Scientist: The target is the toxin CcdB from Enterovirga rhinocerotis: MRQFSVCRLKGRSGTLSGRLVVVLQHDLLSDLRTRIVAPLLSLTEADAIGRIAPEVAFGGRRYRLCLYELMTIDISSLSEPSGTVDVHDAVMRGIDQIFAGV

The starting antibody Fv is: VH: QVQLQQPGAEVVKPGASVRLSCKASGYTFTKSYMNWVKQRPGQGLEWIGNIDPSDGDTNHNEKFKSKATLTADTSSSTAYMQLSSLTSDDSAVYYCARSAHYELAFDYWGQGTTLTVSS VL: DVQMTQSPASLSVSVGETVTITCRASENIDGDLAWYQQKQGKSPQLLVYAASLLHAGVPSRFSGSGSGTQYSLKINSLQSEDFGSYYCQHYSYDGSTFGSGTKLEIK

The predicted pose of the binder on its target:
């Protein structure tokens, strides 16, 4: 499970079951049994815009990567990756805003 | 080419069980869901359920939970649906259909198996 | 459970005409909607997914539109090979509901 992989949640992890998520956790932590993820929501379903919910294209659709809805998920609750997204800088900017207010 | 191969017909007696097969080729079997759909003659489409072959996880339409059991064999890239306690209401065409983990529309379909339940 | 109401149930039209088929969901489905064509004696084939995206190889005379609870499939300049039945579908990882279908007959 690589950083920025797109996976589907398999229904063991609360209200976002069945949603696509992006793995945010760095690959150096890959020995952990959990992954920190954020959901991909439709542009109309997402509650927020801007840096904390950057737009991401995947599979011919556009989403908001909702960084304000971070989750820790057991790796067994994630599907095999469908691919990756190139979101490093957008994620760092959003995380800075969420945690440091900058 | 993505292909989903199903036997054309099955004839069974009321009260019996049958196991329908769907052999996949042309893609990585464990990276997609396999769905099952019922169509009675001259009627519309009814979703039965799906399976994720990577871990055997299944979802069912509530109507079919006790009727259909879904399994998958990754070594043969084959999905199976067992239908139990067959009645004439189970006579239909049964399709398998693939959906990708990331995009859940049914992008490829088998040709269907015509199941006839007759006394 | 999401209910899908599809209309009309049937149409008789001529080659070259434009056809619109509609599908209404009982609740917001956020564009998780597909359209399928089924010719007599054949399996369904995907035409449109995500409400508006054409599946590979589908002619551009087909188009999907809609959002929320209301969706449409449009066939411009109908061809003789377009006759058959059409179904909308709401899909999710743990459920799916098809519309009742529209039979498209060529005059």

How does it sit?

Colleague: Every structure and outcome here is a computed prediction, untested by experiment. Numbering runs sequentially along each chain, and binder residues carry VH or VL. Target R8 meets VH Y33, VL Y93 and CDR-H3, whose VH Y102 also lies against target L20 and F58. Target R61 forms salt bridges with VH E103 and VL D32, while target K10 pairs with VH D52 and D55.

Scientist: The first candidate joins VH D55A in CDR-H2, at that K10 bridge, with VL A50L in CDR-L2, where alanine rests against target R61. Does the pair reduce binding?

Colleague: Yes, predicted binding falls sharply, and no reliable pose emerges. Lost charge pairing or crowding near R61 could be responsible.

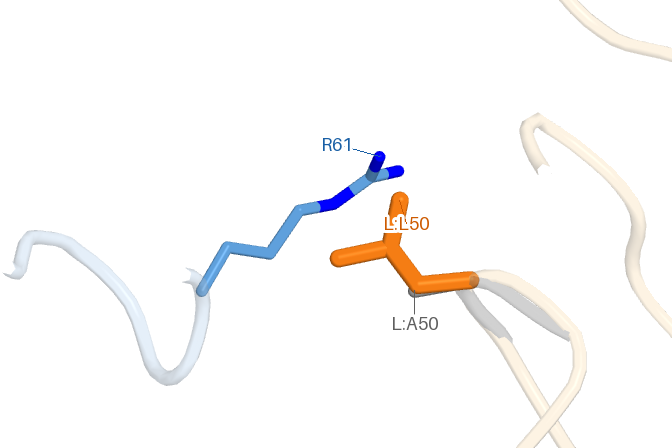
VL A50L overlaid on the earlier pose near target R61, with the old side chain gray, the new orange and the target blue. Only one of the repeated predictions is pictured each time, with dashes for its possible hydrogen bonds; the text follows the consensus of the predictions, so the two can differ.

Scientist: VH L104 in CDR-H3 lies against target R8. Is VH L104E a gain-of-affinity swap?

Colleague: No, predicted affinity drops steeply, and the placement is uncertain. An acid beside arginine looks attractive, but this spot may need leucine's nonpolar packing.

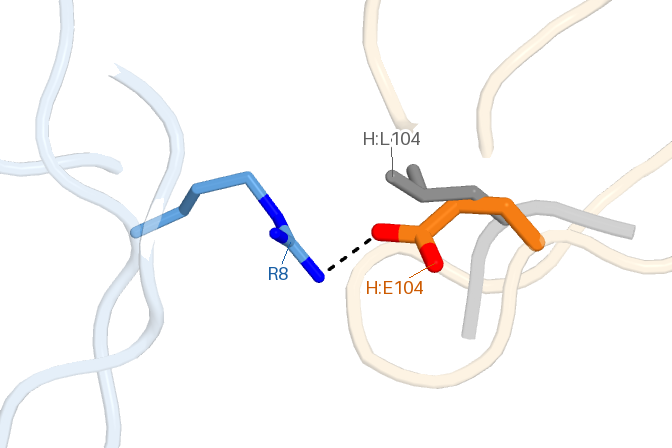
VH L104E with target R8.

Scientist: VL Y91 in CDR-L3 hydrogen-bonds to target R61. Would one anticipate VL Y91F binding less well than the incumbent?

Colleague: Yes, much weaker binding is predicted, with no dependable pose. Only the hydroxyl is removed, so its bond probably matters.

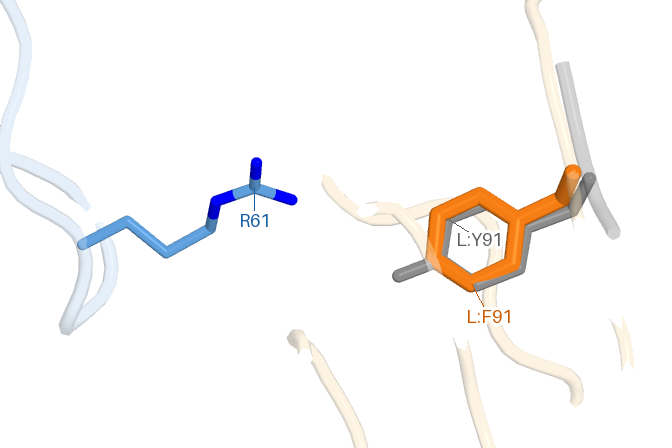
VL Y91F with target R61.

Scientist: Tell me whether VL D32G, at CDR-L1's salt bridge to target R61, improves affinity.

Colleague: No, modelled affinity is far lower, and the complex is poorly defined. Glycine removes the charge that likely helps anchor R61, and may loosen the loop.

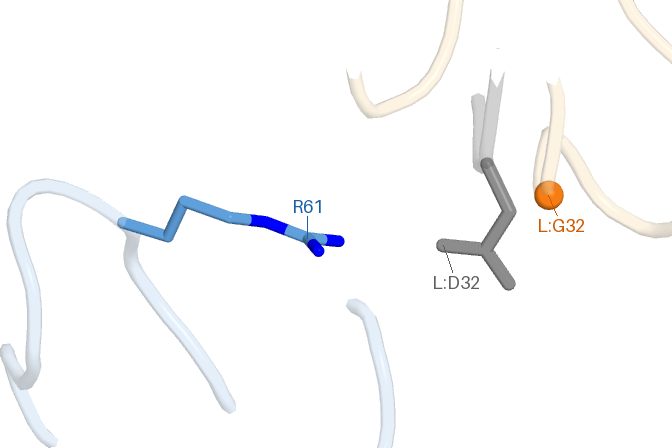
VL D32G with target R61.

Scientist: Does VL D32I/A50M, replacing that same acid and the alanine against target R61, reduce binding?

Colleague: Yes, predicted binding is greatly reduced, without a trustworthy pose. That fits a need for the aspartate, though methionine may contribute.

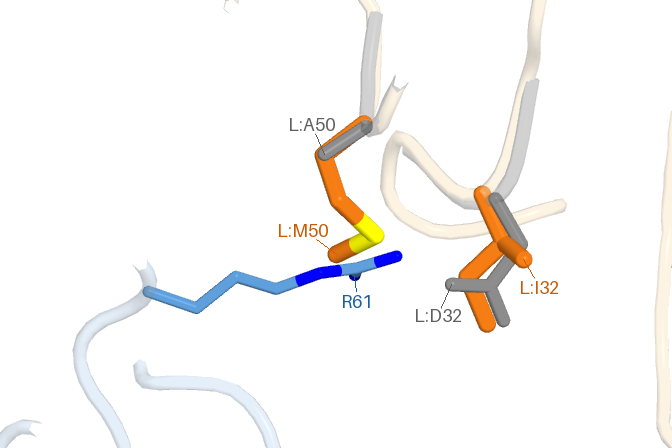
VL D32I/A50M overlaid on the earlier pose near target R61.

Scientist: VL D30 in CDR-L1 sits near target E45, another negative charge. Does VL D30L gain affinity?

Colleague: No, a large loss is predicted, and no clear pose remains. Relieving repulsion would seem helpful, so the starting contacts don't explain this.

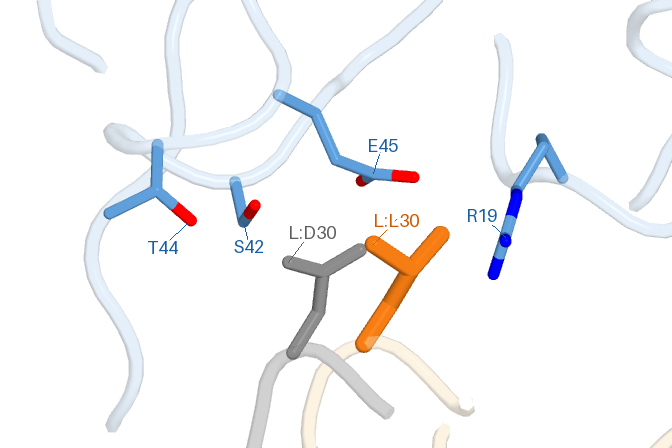
VL D30L with target R19, S42, T44 and E45.

Scientist: VH Y33 in CDR-H1 leans on target R8. Is VH Y33K together with VL Y91F, at the hydrogen bond to target R61, predicted to bind less well than the incumbent?

Colleague: Yes, far weaker binding is expected, with uncertain placement. VL Y91F does that alone, so the lysine's effect is unknown. The starting design remains the incumbent.

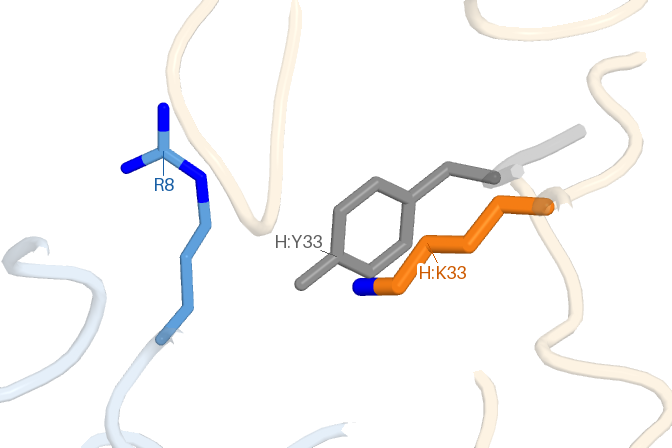
VH Y33K with target R8.

Scientist: VH H101 in CDR-H3 makes a backbone hydrogen bond to target R8 and touches target S79. Can you say whether VH H101Y improves affinity?

Colleague: Yes, predicted affinity improves, making this the incumbent. Tyrosine keeps those contacts. VH K31 now meets target E80 and VL L53 meets target G60, although VH Y102 loses its backbone bond to R8. The larger ring may subtly reseat the binder.

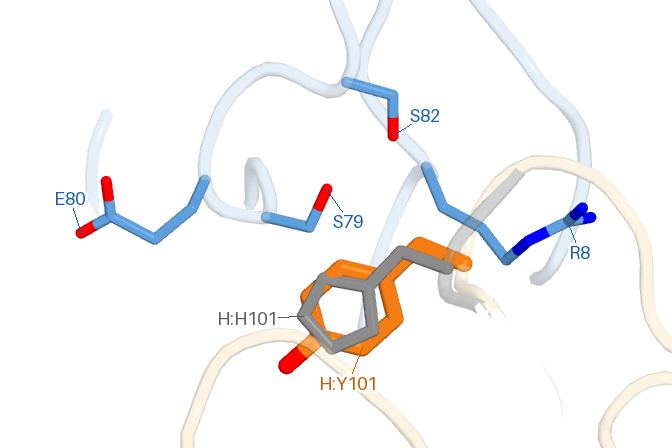
VH H101Y with target R8, S79, E80 and S82.

Scientist: In this incumbent, VL D30 hydrogen-bonds to target T44, still near target E45. Does VL D30Q reduce binding?

Colleague: Yes, modelled binding weakens. Glutamine rests against E45 but loses the T44 bond, while VH Y102 regains its bond to target R8. Given the leucine result too, a short hydrogen-bonding side chain seems worth the nearby repulsion.

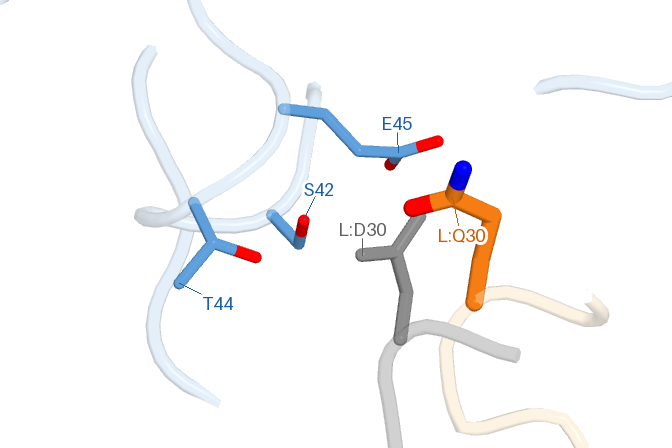
VL D30Q with target S42, T44 and E45.

Scientist: VH F106 in CDR-H3 has no consistent target contact, and VL G31 in CDR-L1 only grazes target R61. Is VH F106P with VL G31D a gain in affinity?

Colleague: Yes, computed affinity rises, and both swaps carry forward. Neither position gains contacts, but VH Y102 recovers its backbone bond to target R8, and VL Y93 trades target S17 for R8. Proline might shape the loop, or aspartate might favor R61's positive charge; this candidate cannot separate them.

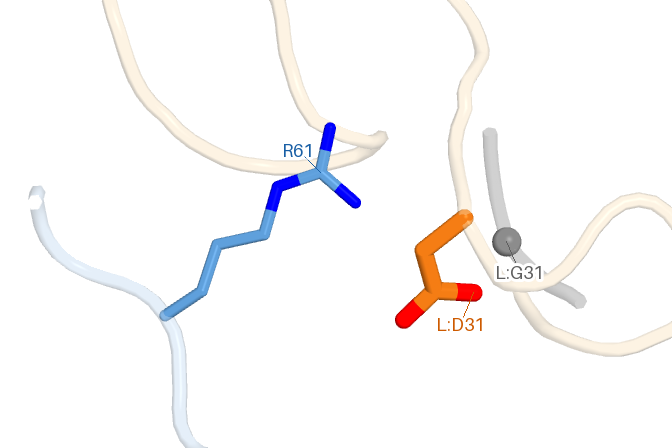
VL G31D with target R61.

Scientist: Besides that backbone bond, VH Y102 now contacts target F58, G59 and S82. Would one anticipate VH Y102F binding less well than the incumbent?

Colleague: No, much better binding is predicted, and it becomes the incumbent. Phenylalanine keeps those contacts and adds target L20 and Y63. Without the hydroxyl, the ring probably fits this largely nonpolar patch better. Elsewhere, VH D57 reaches target G11 and VL Y93 regains target S17, while VH D55 loses its bridge to target K10 and VL A50 leaves target R61.

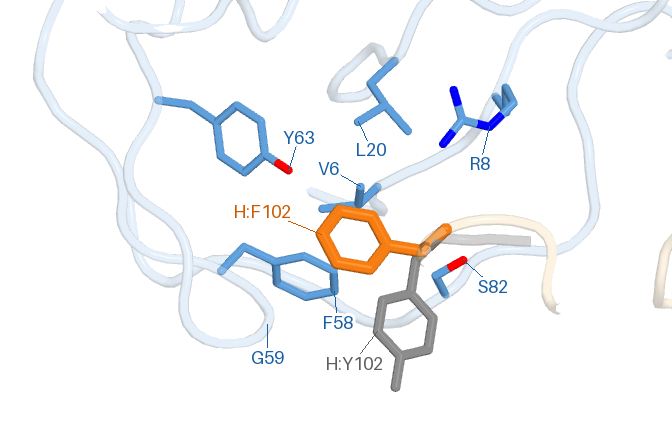
VH Y102F with target V6, R8, L20, F58, G59, Y63 and S82.

Scientist: VL D30 now hydrogen-bonds to target S42 and T44 and has a backbone bond with target R61, which VL D32 bridges. Tell me whether VL D30G/D32S improves affinity.

Colleague: No, predicted affinity falls a long way. Both positions disengage, and VL Y91 loses its R61 bond. New salt bridges, from VL D31 to R61 and from VH D52 and D55 to target K10, apparently cannot replace that network.

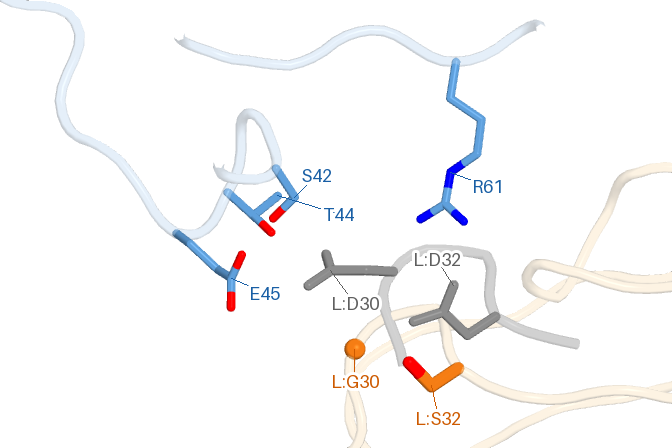
VL D30G/D32S with target S42, T44, E45 and R61.

Scientist: The incumbent's VL D31 only brushes target R61. Does VL D31S reduce binding?

Colleague: No, predicted binding holds, and the incumbent stays. Serine is just as peripheral, so the charge seems dispensable. That hints at VH F106P behind the earlier gain, although replacing glycine could also matter.

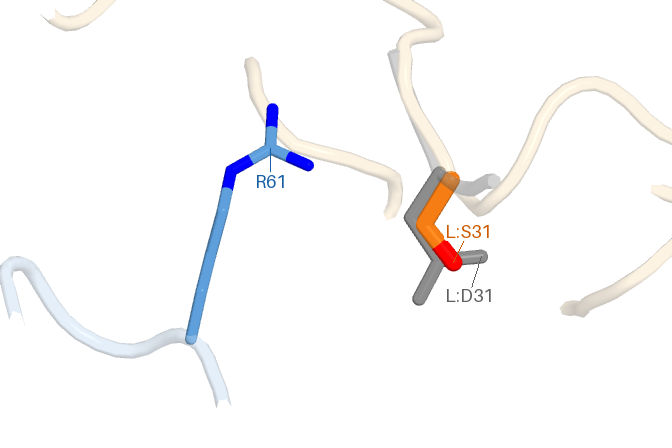
VL D31S with target R61.

Scientist: VH D55 now skims target K10 and G11, while VH Y101 lies against target S79 and E80, with its backbone bond to target R8. Is VH D55H/Y101Q a gain-of-affinity pair?

Colleague: No, it lowers predicted affinity. Histidine contacts K10, and glutamine keeps R8 and S79 but loses E80. VH Y33 also leaves R8, though VH D52 bridges K10 and VL N28 bonds to target T44. Losing the ring is a plausible cause, but neither swap is isolated.

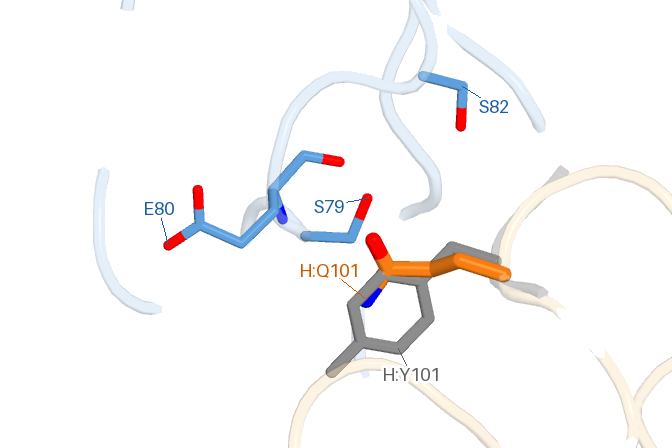
VH Y101Q with target S79, E80 and S82.

Scientist: Would one expect VH Y101N alone, replacing that ring against target S79 and E80, to bind less well?

Colleague: Yes, far weaker binding is predicted. Asparagine keeps the backbone bond to target R8 and hydrogen-bonds to target S82 and the E80 backbone. VH D52 and D55 bridge target K10, while VH D57 leaves target G11. The added polar contacts seem a poor substitute for aromatic packing.

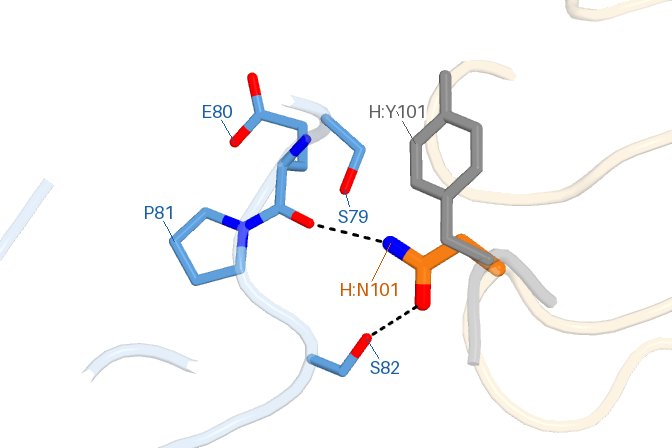
VH Y101N with target S79, E80, P81 and S82.

Scientist: Which design comes out best?

Colleague: The one carrying VH H101Y/Y102F/F106P and VL G31D, with a confidently modelled interface and far better predicted binding than the start: VH: QVQLQQPGAEVVKPGASVRLSCKASGYTFTKSYMNWVKQRPGQGLEWIGNIDPSDGDTNHNEKFKSKATLTADTSSSTAYMQLSSLTSDDSAVYYCARSAYFELAPDYWGQGTTLTVSS VL: DVQMTQSPASLSVSVGETVTITCRASENIDDDLAWYQQKQGKSPQLLVYAASLLHAGVPSRFSGSGSGTQYSLKINSLQSEDFGSYYCQHYSYDGSTFGSGTKLEIK

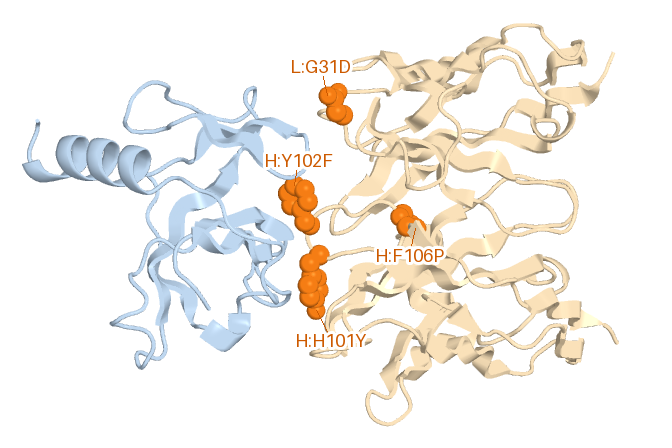
The final complex, with the target pale blue, the binder pale orange and side chains changed from the start as orange spheres.

Scientist: What does this target want from a binder?

Colleague: The predictions favor aromatic rings in CDR-H3: tyrosine at VH 101 against target S79 and E80, and phenylalanine at VH 102 against target L20, F58 and Y63. Both make backbone bonds to target R8, which VH Y33, VH L104 and VL Y93 flank.

They also favor a polar network around target R61, with acids at VL 32 and VH 103 and the hydroxyl of VL Y91, plus VL D30 bonding to target S42 and T44. VL 31 accepts aspartate or serine, and salt bridges to target K10 appear less decisive.

They argue against an acid at VH 104, small amides at VH 101, and replacing VL D30 or D32. Whether to remove a tyrosine hydroxyl depends on its surroundings: doing so is favored at the nonpolar patch and costly where it bonds to R61.